# Mutations in a nanobody designed against acylphosphatase-like protein MJ0553

An aspartate in a short helix near the target's C-terminus stood out at this site, offering both its side chain and its backbone for hydrogen bonding. The target was the acylphosphatase-like domain of MJ0553 from Methanocaldococcus jannaschii, and the binder was a nanobody. All structures and binding outcomes were predicted in silico by a model that rated the interface; none was measured.

Target sequence: TYELIIYGRVQHVGFRDRIEHIGRGLGISGVVYNHKDGTVRILANFDDEEIKELFKKSIKALEKKDKLIKIEKIEEKELNAYIEFPEGISRLSSDDILE

Starting nanobody: QVQLVESGGGLVQPGGSLRLSCAASGFPSGEFSRTYMGWFRQAPGQGLEAVAAINPDGRIKYYADSVKGRFTISRDNSKNTLYLQMNSLRAEDTAVYYCAALKAFLAILGLSADYWGQGTLVTVSS

Structure prediction before any mutation:
């Protein structure tokens, strides 16, 4: 399972909704949430490198579609863990990520 | 007062199986079924390791890579009970296993919990 960390103007600009739609279109399972440090985080599984790179490319392309969204950097980290998710990317609520 | 009591530990040979249970008590009515739960372990002389976690409705499950495919976390909200099915046990699985109640899903990433059980020892040895 991978963590993607997205830096920039990405919170409170409808970004998570866009990520949910991209994930559904690519058959990606995971969760997306706002982090306290101002980043957006995605935890997701990718069956191959091509799908992961397409996902990141599709996210980066959102800057061209919405001038409120600015993406400075997308970092990735492979977790030493596997997370089973329901199909699709869904939001974690503030109750899911607090504390 | 919330209490978590683990059971099912013991001595088992490599390749064997054990099922751990964690009985939760003291939760206000309905609160167990809204609580994230997890299993942690600590081998002798080692630090605490996250093993598995499960969200309230059981649809999101976390497994450390070291146990993926061998361990299965589950819960029964009608009995306020958390389970860990451990298959294909190896010597490196030897540890004290702790049941924990987590504040949120991401608490497993930070190895933090609101409530901890006292632990149950699992020994995997020939």
């Amino acid at each position: 399972t991978y963590e993607l960390i997205i830096y920039g103007r990405v919170q409170h600009v409808g970004f998570r909704d866009r990520i949910e739609h991209i994930g559904r279109g690519l058959g990606i399972s995971g969760v997306v949430y706002n982090h306290k440090d101002g980043t957006v985080r995605i935890l997701a599984n990718f069956d191959d490198e091509e799908i992961k790179e397409l996902f990141k490319k599709s996210i980066k392309a959102l800057e061209k579609k919405d001038k409120l969204i600015k993406i400075e950097k997308i970092e990735e980290k492979e977790l030493n863990a596997y997370i089973e998710f329901p199909e699709g990317i869904s939001r974690l609520s503030s109750d899911d990520i607090l504390e | 007062q919330v209490q978590l009591v683990e059971s099912g530990g013991g001595l088992v040979q490599p390749g064997g199986s054990l099922r751990l249970s964690c009985a939760a008590s003291g939760f206000p009515s309905g609160e167990f079924s809204r609580t994230y739960m997890g299993w942690f372990r600590q081998a002798p002389g080692q630090g605490l390791e996250a093993v598995a976690a499960i969200n309230p409705d059981g649809r999101i499950k976390y497994y450390a890579d070291s146990v993926k495919g061998r361990f299965t976390i589950s819960r029964d909200n009608s009995k306020n009970t958390l389970y860990l099915q451990m298959n294909s046990l190896r010597a490196e699985d030897t540890a004290v296993y702790y049941c924990a109640a987590l504040k949120a899903f991401l608490a497993i990433l930070g190895l933090s919990a609101d409530y901890w059980g006292q632990g149950t020892l699992v020994t995997v040895s020939s």

Numbering is sequential along each chain rather than by an antibody scheme, and residues belong to the nanobody unless marked as the target's. At the start, K61 in CDR2 and framework residues Y63 and D65 paired backbone to backbone with target E84, Y82 and N80. Y36 in CDR1 and F105 in CDR3 hydrogen-bonded to the aspartate, target D96. Each variant was made from, and compared with, the baseline, meaning the best design so far.

## K103R

K103R in CDR3 left computed binding about the same and was not kept. The lysine had only grazed target D95 and L98, and the arginine grazed target D95. Exchanging positive side chains at so loose a contact apparently mattered little.

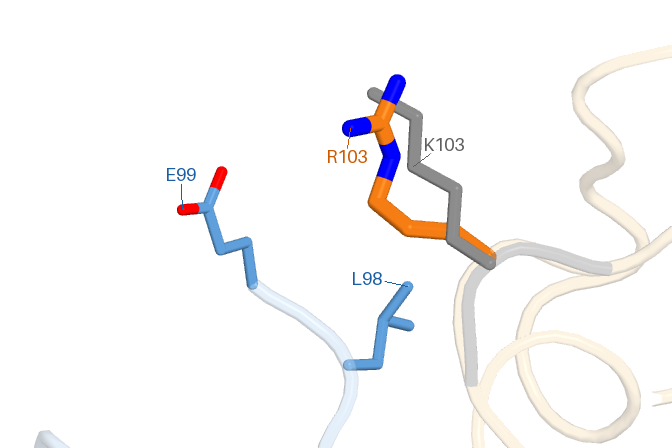
K103R near target L98 and E99, with the old side chain gray, the new one orange and target residues blue. These views use one predicted model apiece and draw its polar contacts as dashes; the text follows the consensus of the predictions, so the two can differ.

## F105L

With F105L, computed binding went down. Leucine still lay against target I83 and also met target I97, but its backbone hydrogen bond moved from target D96 to I97. Y36 lost its bond to target D96 too, suggesting that the aromatic ring had helped hold the helix in register.

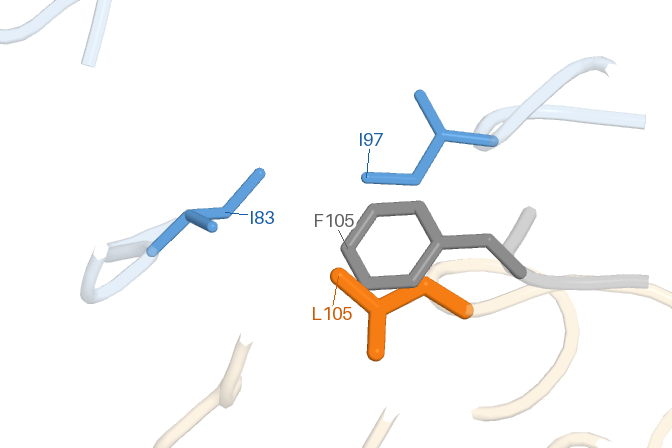
F105L with target I83 and I97, the old binder laid onto the new pose.

## Y62M

Y62M in CDR2 was less likely to bind, by the model. Methionine touched target A81 and I83 as tyrosine had, but D65 lost its backbone bond to target N80. A flat, rigid ring may have supported the neighboring backbone pairing better than a flexible chain.

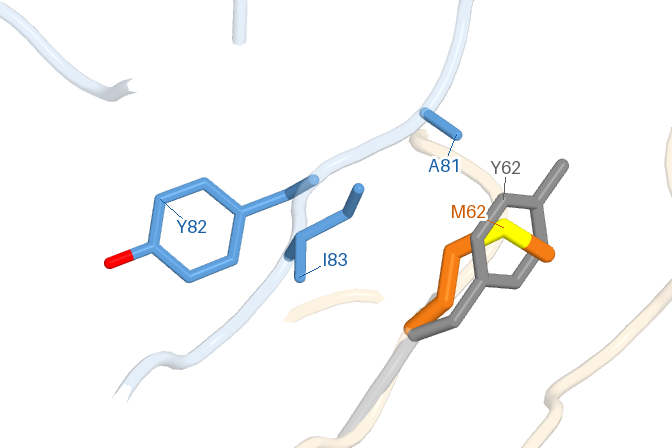
Y62M beside target A81, Y82 and I83.

## K61I

K61I lowered computed binding. Isoleucine preserved the backbone bond to target E84 but rested against target P86 instead. The pose shifted, and Y63 lost its backbone bond to target Y82. The long, positive lysine probably suited the neighboring glutamate better than a branched hydrocarbon did.

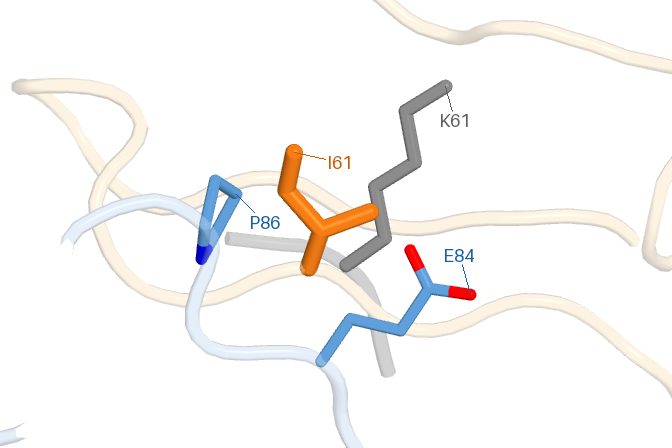
K61I with target E84 and P86.

## I60A+A104Y

Computed binding fell sharply for I60A+A104Y. In the baseline, I60 in CDR2 lay against target F85 and P86, and A104 in CDR3 against target D96 and I97. The variant could not be placed reliably, so contacts did not show which mutation was responsible.

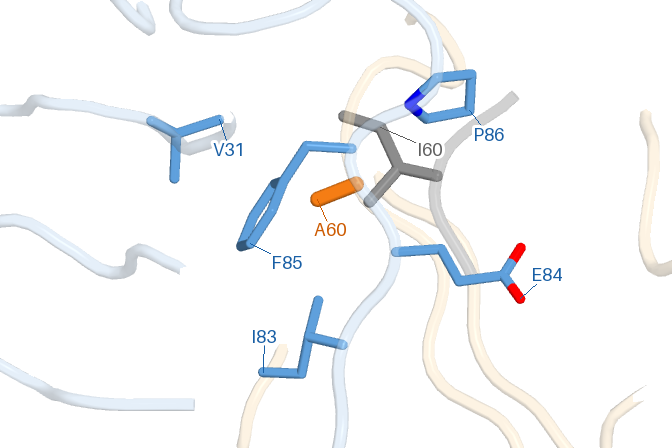
I60A among target V31, I83, E84, F85 and P86.

## A104Y

A104Y alone was also far less likely to bind, by the model. No dependable pose emerged. The large ring may have been hard to fit where alanine had met target D96 and I97, at least in this baseline. The separate effect of I60A remained unknown.

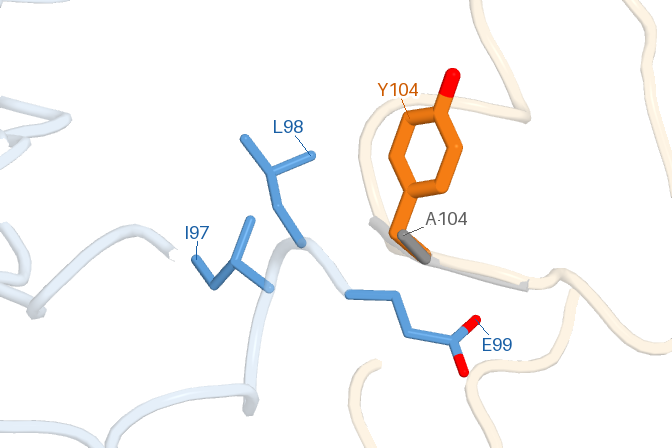
A104Y near target I97, L98 and E99, the old binder superimposed on the new pose.

## F105L+D114L

F105L+D114L sent computed binding steeply down. F105 had engaged target I83 and D96, whereas D114, also in CDR3, had no lasting target contact. The variant's pose was uncertain. Since F105L alone had cost less, D114L seemed to add to the loss, perhaps by altering the loop's shape.

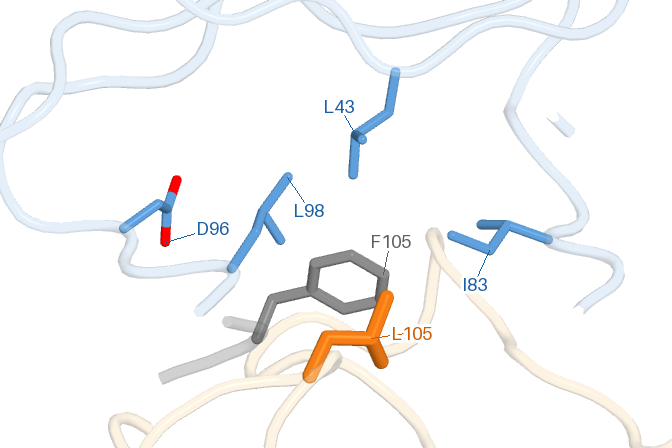
F105L with target L43, I83, D96 and L98.

## K61A+L106M

The model rated K61A+L106M much less likely to bind. It replaced the lysine lying along target E84 and the CDR3 leucine that met target Y33 and I97. Both parts of the interface could have suffered, but no reliable pose emerged and neither mutation was tested alone.

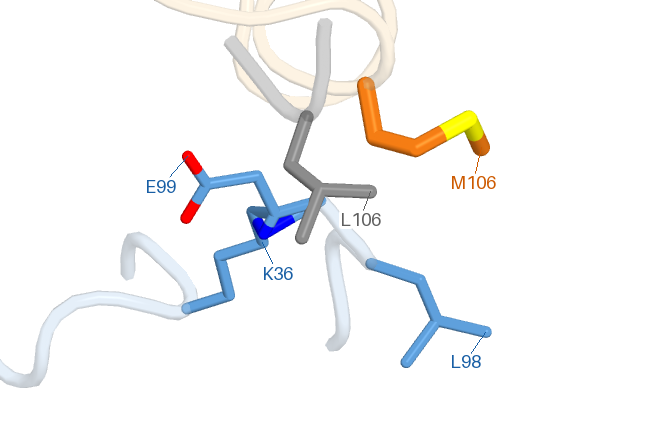
L106M near target K36, L98 and E99, the old binder overlaid on the new pose.

## F105L+G110T

A large drop in computed binding followed F105L+G110T, and the starting design remained the baseline. The new complex was too uncertain to interpret. G110 in CDR3 had made no stable target contact, yet the loss exceeded that of F105L alone, so glycine may have permitted a loop conformation that threonine disfavored.

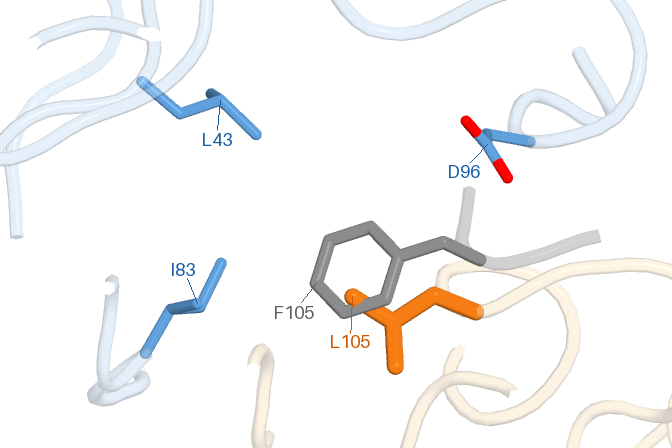
F105L beside target L43, I83 and D96.

## I60M

I60M raised computed binding slightly and became the baseline. Methionine retained the contacts with target F85 and P86, while L106 gained a contact with target L92 and a backbone bond to target D96. An unbranched hydrophobic side chain may have let CDR3 settle a little closer.

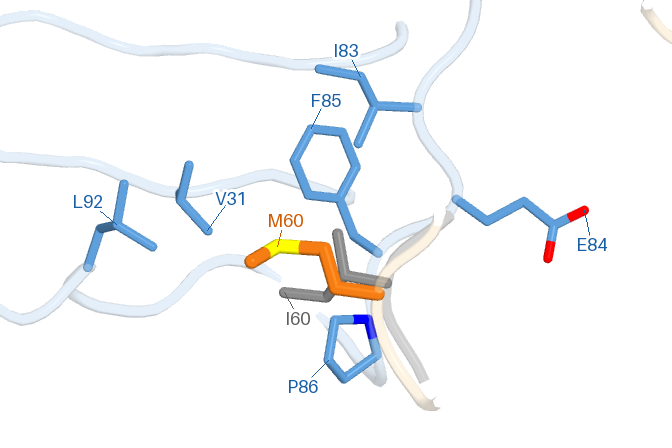
I60M among target V31, I83, E84, F85, P86 and L92.

## A104D

A104D made the nanobody less likely to bind, by the model. Aspartate touched target S94 and I97 in place of target D96 and I97, and Y36 exchanged its bond to target D96 for one to target S93. Repulsion from the acidic helix plausibly drove this rearrangement.

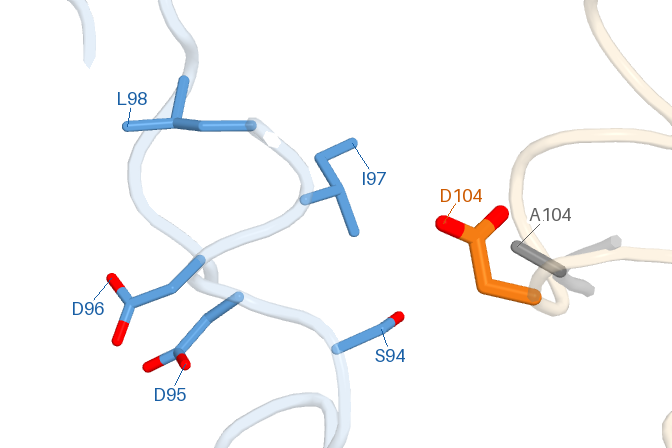
A104D with target S94, D95, D96, I97 and L98.

## Y62S

With Y62S, computed binding dropped greatly. Serine still reached target I83 but no longer target A81, and D65 lost its bonds to the backbone of target N80 and A81. A new salt bridge from R59 to target E87 did not compensate. Like Y62M, this suggested that the ring braced the paired backbones.

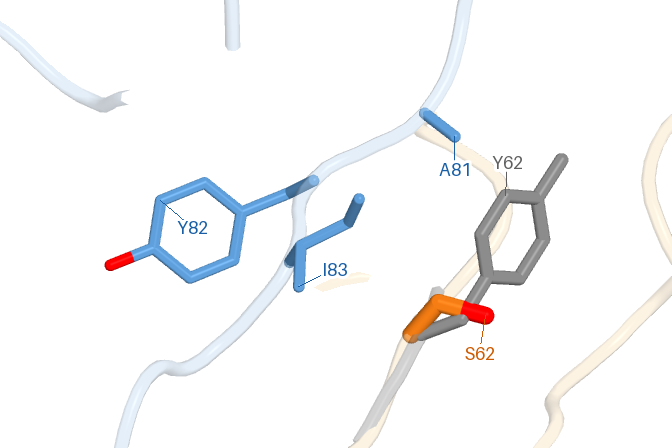
Y62S beside target A81, Y82 and I83.

## R59L

R59L in CDR2 was about as likely to bind as the baseline, by the model, and was not adopted. Arginine had rested on target P86, while leucine only brushed target E84, F85 and P86. L106 also lost its backbone bond to target D96, so the contacts did not readily explain the unchanged outcome.

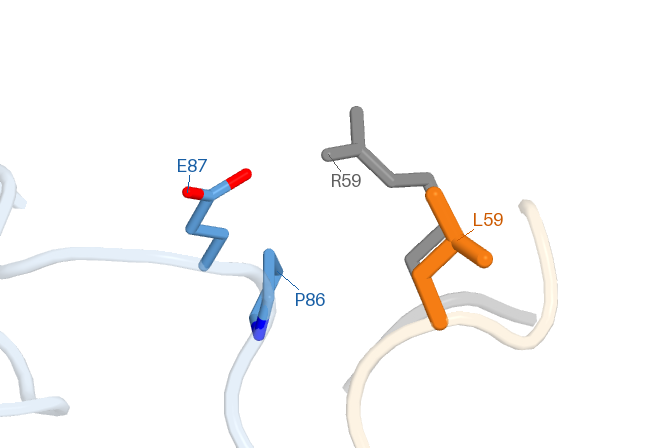
R59L near target P86 and E87.

## M60N

M60N cut computed binding severely. Methionine had covered target F85 and P86, and with asparagine the model found no convincing pose. A short, polar amide was probably a poor match for this hydrophobic patch, which had accepted both isoleucine and methionine.

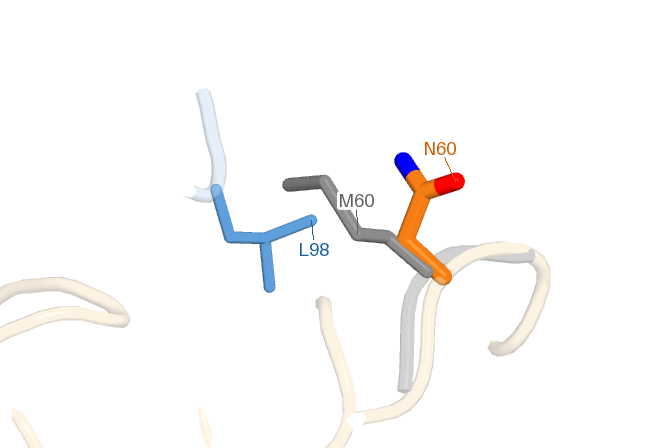
M60N with target L98, the old binder laid onto the new pose.

## A104Y in the M60 background

A104Y, now made alongside M60, left computed binding essentially level and was not kept. Tyrosine maintained alanine's contacts with target D96 and I97 and extended to target L98 and E99. The same mutation had been very costly alongside I60, so tolerance for the ring appeared to depend on position 60.

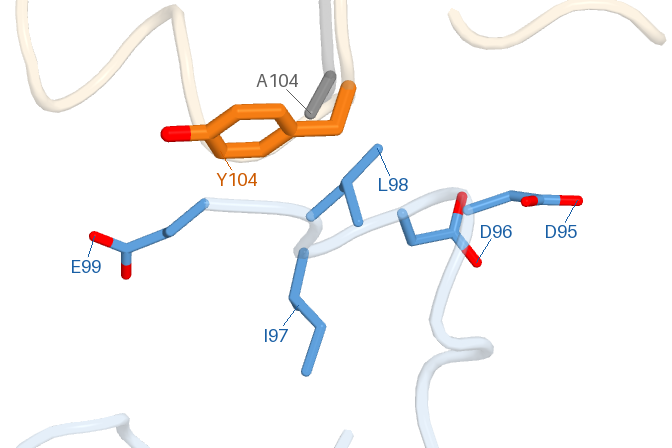
A104Y along target D95, D96, I97, L98 and E99.

## R59W+K61H

R59W+K61H was far less likely to bind, by the model. Tryptophan reached beyond target P86 to target V31, S90 and L92, and histidine added a hydrogen bond to target E84. However, Y36 let go of target D96, and Y62 of target I83. The new contacts seemingly displaced more useful ones, though neither mutation could be singled out.

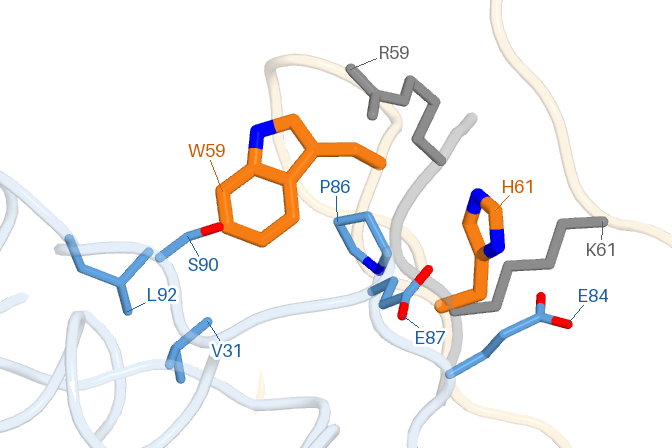
R59W+K61H among target V31, E84, P86, E87, S90 and L92.

## A104G

Computed binding went up with A104G, which joined I60M in the baseline. Whereas alanine had pressed against target D96 and I97, glycine only skimmed target D95, D96 and L98. Nearby, K103 gained contact with target L98, and A107 with target E99. Removing the methyl group may have freed the loop to follow the target's tail.

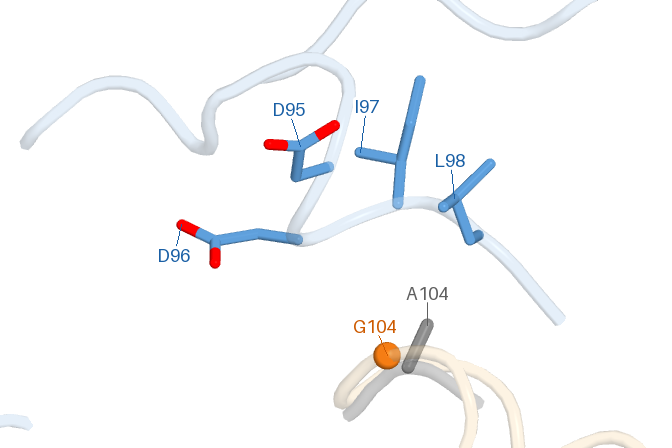
A104G beside target D95, D96, I97 and L98.

## Y36S+K103R

Y36S+K103R was more likely to bind, by the model, and both mutations were carried forward. Serine gave up tyrosine's hydrogen bond to target D96, and arginine lay against target L98 where lysine had met target L98 and E99. F105 gained packing against target D96, and M60 against target L92, possibly because the smaller serine left more room. K103R had been neutral alone, but in an earlier baseline, so the gain could be assigned only to the pair.

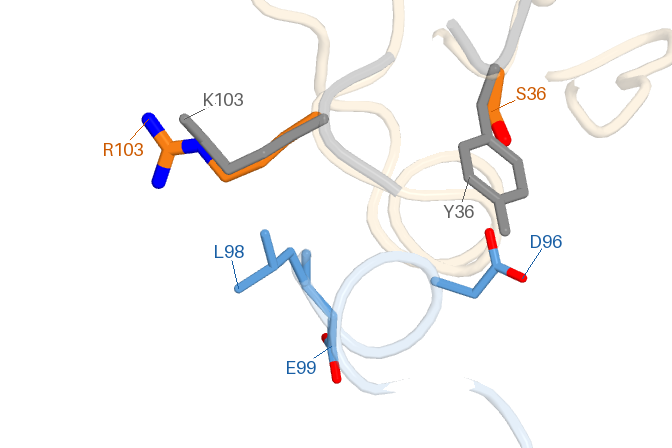
Y36S+K103R with target D96, L98 and E99.

## G104I

G104I brought computed binding far down and was discarded. In this baseline, glycine formed a backbone bond with target L98. Isoleucine instead packed against target D96, I97 and L98, and F105 lost its backbone bond to target D96. The branched side chain probably obstructed the close approach of the backbones.

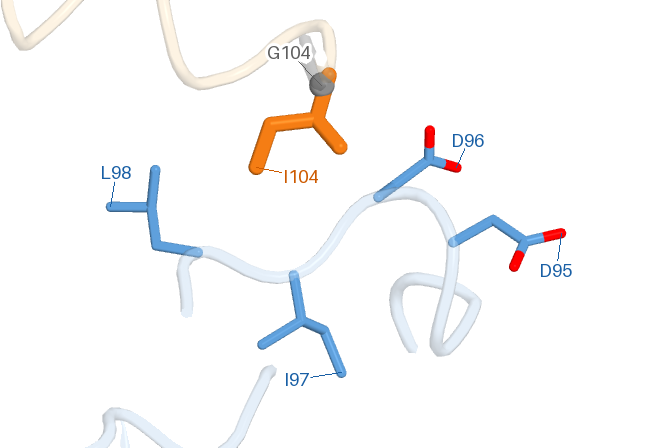
G104I against target D95, D96, I97 and L98.

## Y36S+I60M+K103R+A104G

The best design overall carried Y36S+I60M+K103R+A104G. By the model, it was far more likely to bind than the starting nanobody, and its interface was predicted with confidence.

Final nanobody: QVQLVESGGGLVQPGGSLRLSCAASGFPSGEFSRTSMGWFRQAPGQGLEAVAAINPDGRMKYYADSVKGRFTISRDNSKNTLYLQMNSLRAEDTAVYYCAALRGFLAILGLSADYWGQGTLVTVSS

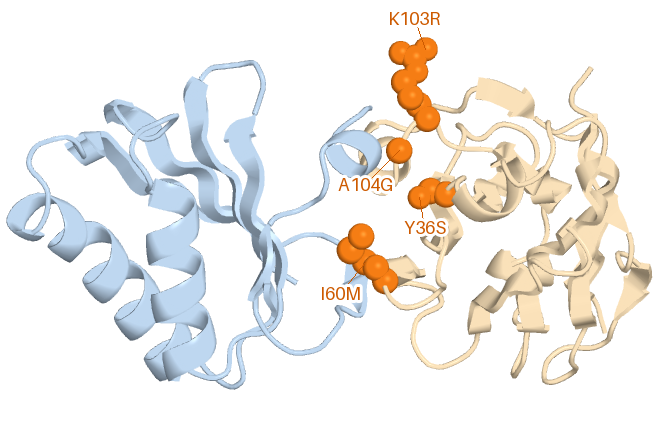
The whole final complex, with the target pale blue, the binder pale orange and side chains that differ from the start as orange spheres.

## What the predictions favored

The predictions favored backbone pairing along two stretches of the target. In the first, K61, Y63 and D65 paired with target E84, Y82 and N80. This stretch was best served by lysine at 61, an aromatic ring at 62 over target A81 and I83, and a hydrophobic residue at 60 against target F85, with methionine slightly ahead of isoleucine.

In the second, G104 paired with target L98, and F105 and L106 with target D96. Glycine was preferred at 104 and phenylalanine at 105, while L106 supplied hydrophobic contact with target Y33, L92 and I97. The hydrogen bond from Y36 to target D96 was dispensable, at least with serine at 36 and arginine at 103.

The model disfavored a short polar residue at 60, loss of the ring at 62 or 105, isoleucine at 61 or 104, and negative charge at 104. Tyrosine at 104 was at best neutral. Added side-chain contacts generally did not raise predicted binding when they came at the expense of the backbone pairing.